# Shaping a minibinder against SarZ

How can a small protein cover a long, oily surface that is interrupted by charges? That is the problem posed by this site on SarZ, an HTH-type transcriptional regulator from Paenibacillus. Its helices display leucines, methionines and aromatic rings close to acidic and basic side chains, which are costly to bury without a partner.

Every structure here is predicted, and every outcome rests on a computed assessment of the interface rather than on a measurement.

Target sequence: MGNDNIGSIASSYMQLLPLLYRAMDDPQRGSGGWKAPADITHLQIHILEELYRHEDGIAMTPLSRVIRVSKQQLTPLIAKLEEKGYVGKQAGETDKRLVLLRLTEKGRAMVLERWGGFHASLRVRLERLGDEDRTDLAFAIDKMARILGRLPDPEAEA

Starting binder, with 66 residues and three helices: SFFYSEEELREAVERMMENPGNAEFVKKAREFFEKLREFFKNPDPSPEDFLKLYFILRDIFSEYLQ

Each variant is made from, and compared with, the baseline, meaning the best design so far.

## 1. What do P45S and F50Y do?

Result: The variant is predicted to bind more tightly. In the loop before binder helix 3, serine hydrogen-bonds to target H119, which proline only rested against. Nearby, binder Y50 keeps phenylalanine's place among target M24, W115, F118, H119 and L122. Adding a polar bond while preserving the packing may explain the gain, and both substitutions enter the baseline.

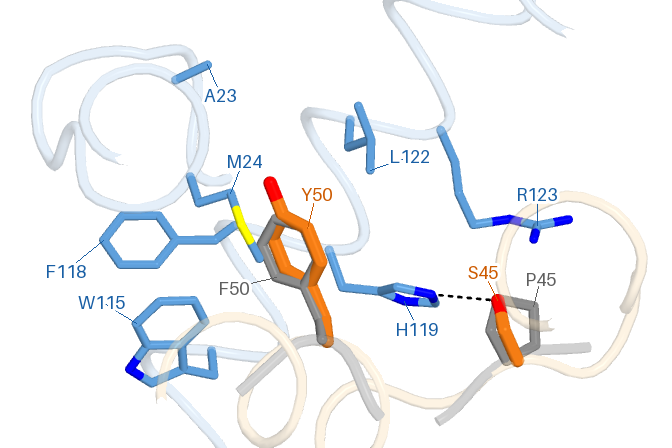
P45S and F50Y near target M24, W115 and H119, with old side chains gray, new ones orange and target residues blue. The close-ups each come from a single predicted structure, whose polar contacts are dashed; the text counts only contacts that most of the models share.

## 2. How do R37L and Y54N fare?

Result: Predicted binding is about the same, so the baseline stays. In binder helix 2, leucine gives up a salt bridge to target D142 but removes a positive charge from beside target R146. In helix 3, the shorter asparagine still reaches target W115 while losing Y21 and a hydrogen bond to D25. Gains and losses may cancel.

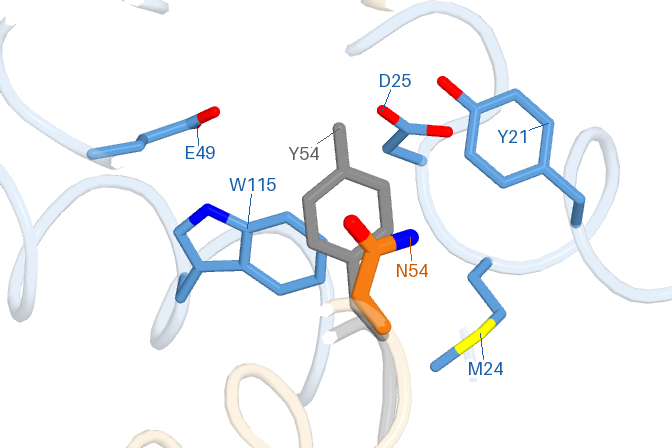
Y54N with target Y21, M24, D25 and W115.

## 3. What follows from F40Y, S46L and F55Y?

Result: Far weaker binding is predicted, and the variant is dropped. In the baseline, binder F40 meets target L126 and I141, binder F55 lies against target E49, Y52 and R53, and loop residue S46 grazes target H119. The variant cannot be placed reliably, so its contacts are unknown. Burying a new hydroxyl is one possible cost.

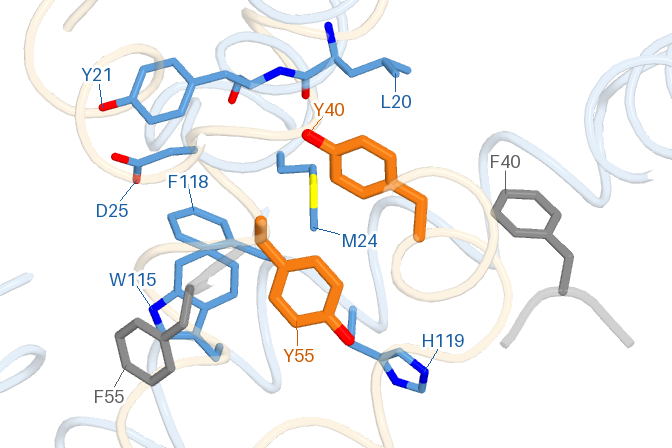
F40Y and F55Y, with the variant laid onto the baseline pose and target Y21, M24, W115 and H119 drawn.

## 4. What about F3Y and L9P?

Result: The prediction hardly moves, and neither is kept. In the binder's opening loop, Y3 stays against target H46 but loses backbone hydrogen bonds to target Y21 and R68. Proline in helix 1 retains leucine's contacts with target P18 and Y21. Binder F2 newly reaches target M24 and W115, perhaps compensating.

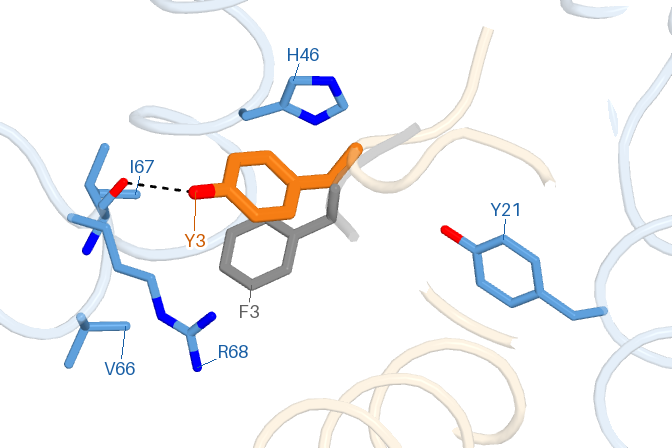
F3Y with target Y21, H46 and R68.

## 5. What happens with F33W and Y50A?

Result: This pair is expected to bind about as tightly as the baseline, which stands. Tryptophan in binder helix 2 spreads further over the hydrophobic surface, adding target Y13, L16 and I141 while leaving L17. Alanine retains only target F118 from tyrosine's surroundings. The larger side chain may make up for the smaller one.

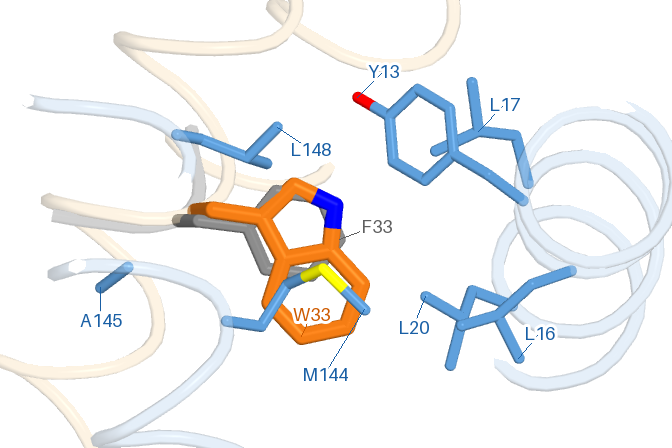
F33W among target Y13, L16, L20, M144 and L148.

## 6. How do Y4T, F32L and D59V affect the design?

Result: It is predicted to bind far more weakly, and all three are discarded. Binder Y4 lay against target Y21 and R68, whereas threonine finds no lasting partner. In binder helix 2, L32 only skims target L20, and in helix 3, valine cannot keep aspartate's salt bridge to target R53. Any of these losses could contribute.

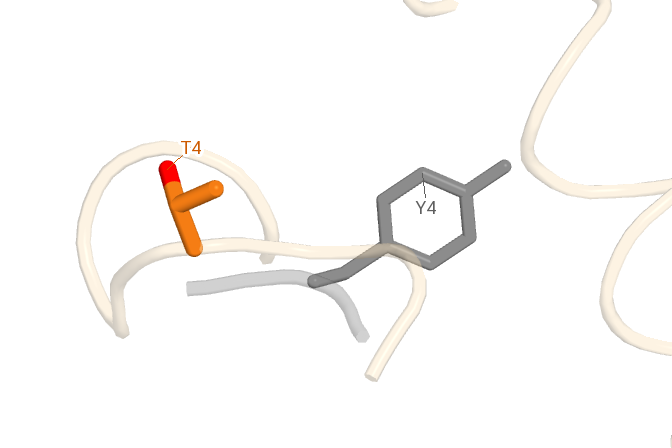
Y4T, with the old binder laid onto the new pose and no target residue near enough to draw.

## 7. Where do F2D, Y54K and L57V lead?

Result: Modelled binding is much weaker, leaving the baseline in place. Binder K54 forms salt bridges with target D25 and E49, but binder D2 loses the ring's packing around target Y21 and R22 and brings a negative charge near D25. In helix 3, the smaller V57 loses target L17 and L20. The new charge pairs apparently cannot repay the lost packing.

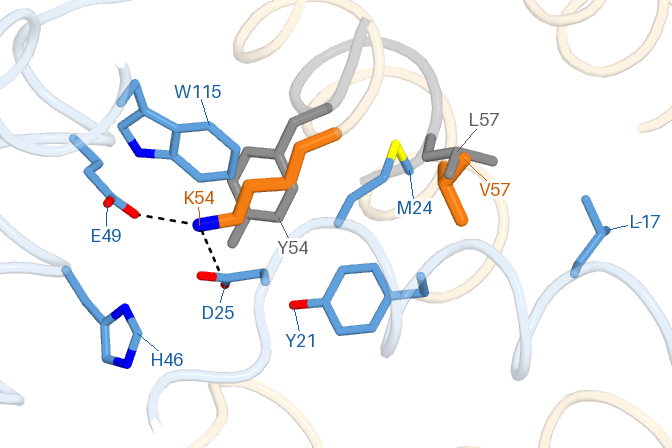
Y54K and L57V with target Y21, M24, D25, E49 and W115.

## 8. What do S45I and F61I change?

Result: The variant is predicted to bind more weakly and is set aside. Binder I45 touches target H119 but has no hydroxyl to bond with it. Late in helix 3, F61 spanned target L17, P18 and Y21, while isoleucine reaches only Y21. Either loss could be responsible.

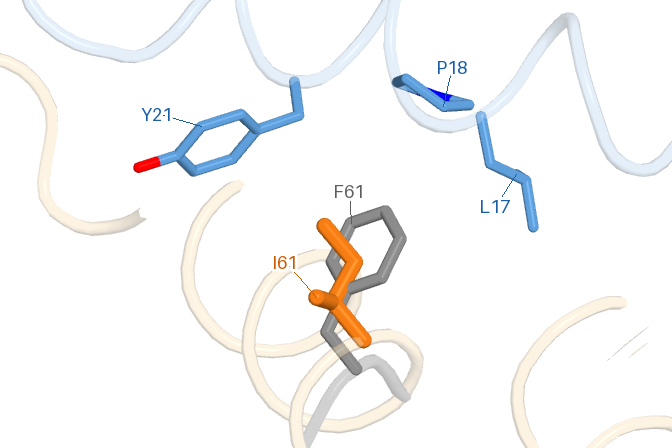
F61I beside target L17, P18 and Y21.

## 9. How does the design respond to F39H and F55D?

Result: It is expected to bind far more weakly, so neither carries forward. No dependable pose emerges to explain why. Binder F39 in helix 2 had covered target H119 and L122, and binder F55 had covered target E49, Y52 and R53. Both replacements are more polar, and aspartate might also be repelled by target E49.

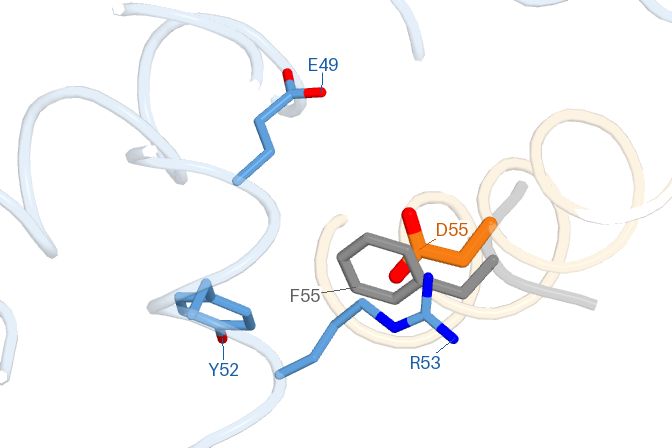
F55D with target E49, Y52 and R53.

## 10. What comes of Y4F, V26F and S46T?

Result: Tighter binding is predicted, and all three join the baseline. In binder helix 2, valine touched only target P154, while phenylalanine also reaches Y13 and L151. Binder F4 keeps its packing and backbone hydrogen bond with target Y21 but leaves R68, and binder T46, like serine, only brushes target H119.

The wider hydrophobic contact at position 26 is a plausible cause. However, the opening loop also rearranges, bringing binder F2 onto target M24 and W115, so no substitution can be credited alone.

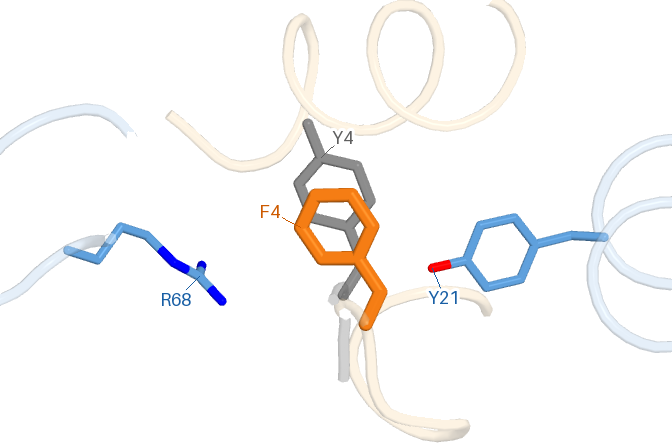
Y4F with target Y21 and R68.

## 11. What is the effect of L53F and R58H?

Result: Together they are predicted to weaken binding, and the baseline is retained. Both lie in binder helix 3. Phenylalanine makes fuller contact with target M24 than leucine did, but histidine, shorter and mostly neutral, loses arginine's salt bridge to target E50. That bridge may be worth more than the added packing.

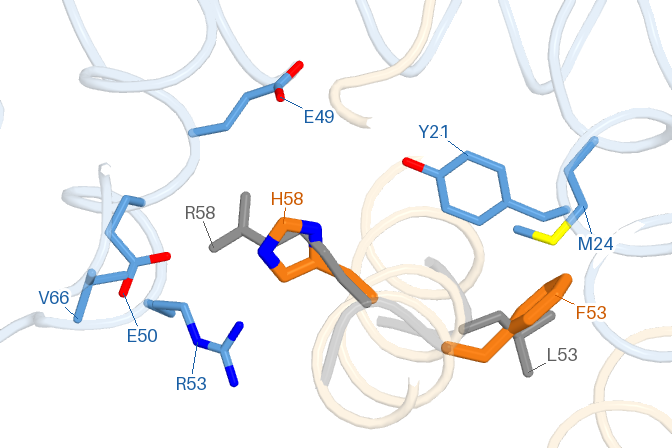
L53F and R58H near target M24, E50 and R53.

## 12. Do G21D and R30K make a difference?

Result: Computed binding is essentially unchanged, and neither is adopted. Binder loop position 21 remains at the fringe, near target P154. In helix 2, lysine still lies along target L148 and G149, though without arginine's hydrogen bonds to the target backbone or its salt bridge to D153. Those polar links appear dispensable.

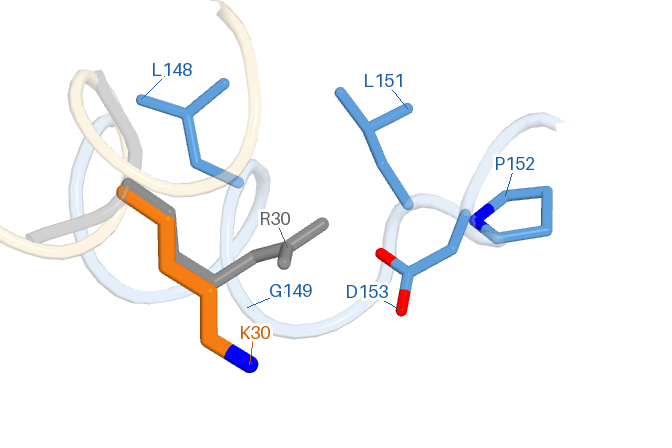
R30K with target L148, G149, L151 and D153.

## 13. What if R30K comes with E6D and M17K?

Result: Again the prediction is about level, and the baseline holds. In binder helix 1, aspartate preserves the salt bridge to target R22, while position 17 scarcely meets target S11, M14 and Q15 with either side chain. Binder K30 now hydrogen-bonds to the backbone of target L151. Keeping the charges at positions 6 and 30 may explain the tolerance.

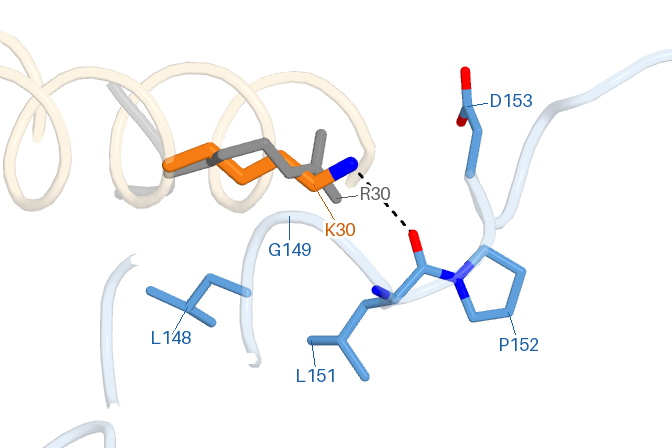
R30K beside target L148, L151, P152 and D153.

## 14. How do the reversions F26V and S45P fare?

Result: The variant is predicted to bind more weakly, so F26 and S45 remain. Valine has no stable contact where the ring met target Y13, L151 and P154, and proline forfeits serine's hydrogen bonds to target H119 and R123. This supports the value of at least one of the two binder residues, without separating them.

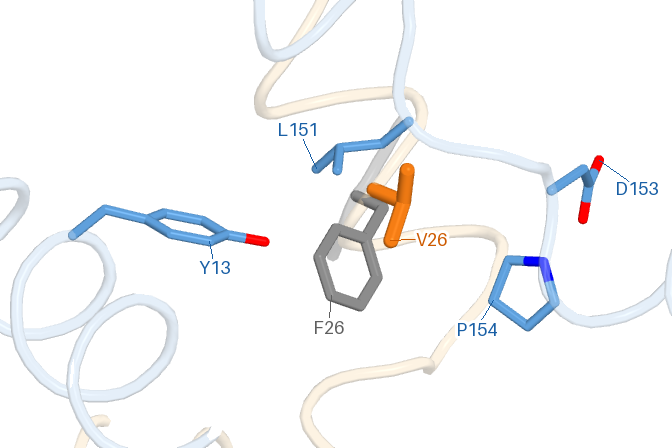
F26V with target Y13, L151 and P154.

## 15. What do E6W, R37E and L57E bring?

Result: Predicted binding falls steeply, and none is kept. Tryptophan loses the salt bridge to target R22, and binder E37 faces target D142 with a like charge. Binder E57 puts a carboxylate where leucine lay against target L20 and Y21. Since the variant with neutral L37 was tolerated, repulsion or charge burial seems a likelier cause than losing the D142 bridge alone.

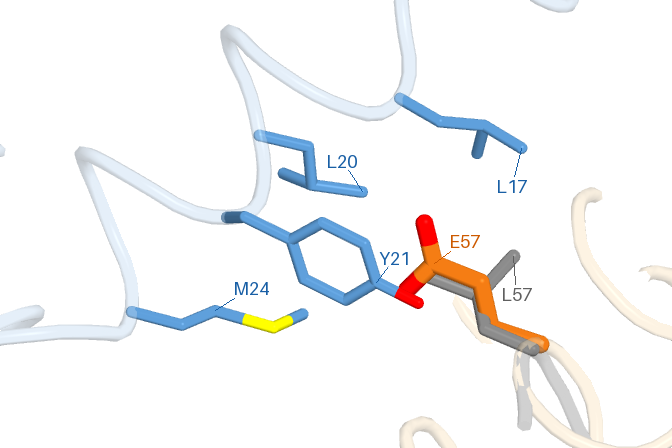
L57E among target L17, L20, Y21 and M24.

## 16. What happens with M17L and F61R?

Result: The design is expected to bind far more weakly, and the baseline is unchanged. The pose shifts, and neither new side chain holds a steady contact. Binder M17 was already peripheral and tolerated lysine, so the likelier cause is replacing binder F61 with a charged residue at the hydrophobic patch of target L17, P18 and Y21.

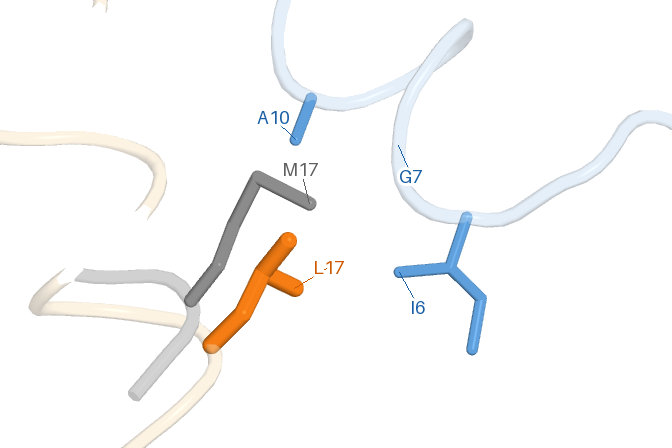
M17L, with the old binder laid onto the new pose, near target I6, G7 and A10.

## Which design comes out best?

Variant 10 is the best overall, and is predicted to bind far more tightly than the starting binder. It carries Y4F, V26F, P45S, S46T and F50Y.

Final sequence: SFFFSEEELREAVERMMENPGNAEFFKKAREFFEKLREFFKNPDSTPEDYLKLYFILRDIFSEYLQ

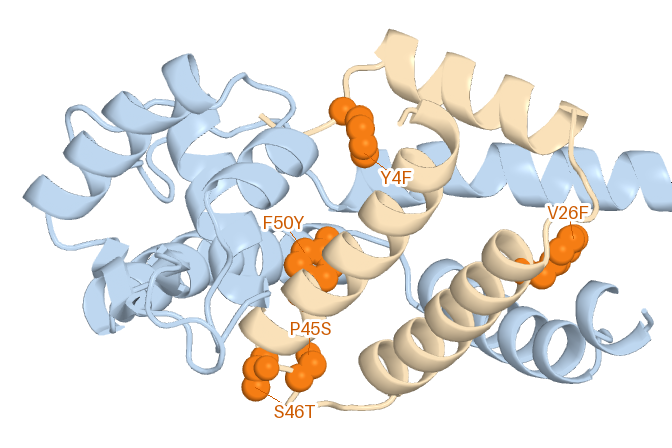
The final complex, with the target pale blue, the binder pale orange and side chains that differ from the start as orange spheres.

## What does this target want from a binder?

The predictions favor broad hydrophobic coverage, especially around target L17, P18, L20 and Y21. The binder supplies it with rings at positions 2, 4 and 61 and leucine at 57. Binder F26, F33, F39 and F40 extend the coverage along helix 2, while F55 lies across target E49, Y52 and R53. Because substitutions came in groups, each individual preference is an inference.

Around that core, the predictions favor matched polar partners: a small hydrogen-bonding side chain at binder position 45 for target H119 and R123, arginine at 58 for target E50, and an acid at 59 for target R53. Binder positions 3, 9, 17, 21 and 30 look more forgiving. Positions 50 and 54 also accepted smaller residues, though accompanying substitutions may have compensated.

The changes to avoid, according to the predictions, are charges at binder positions 2, 55, 57 and 61, an acid facing target D142, and trading the rings at 4 or 61 for smaller side chains. Even added hydroxyls at 40 and 55 deserve caution.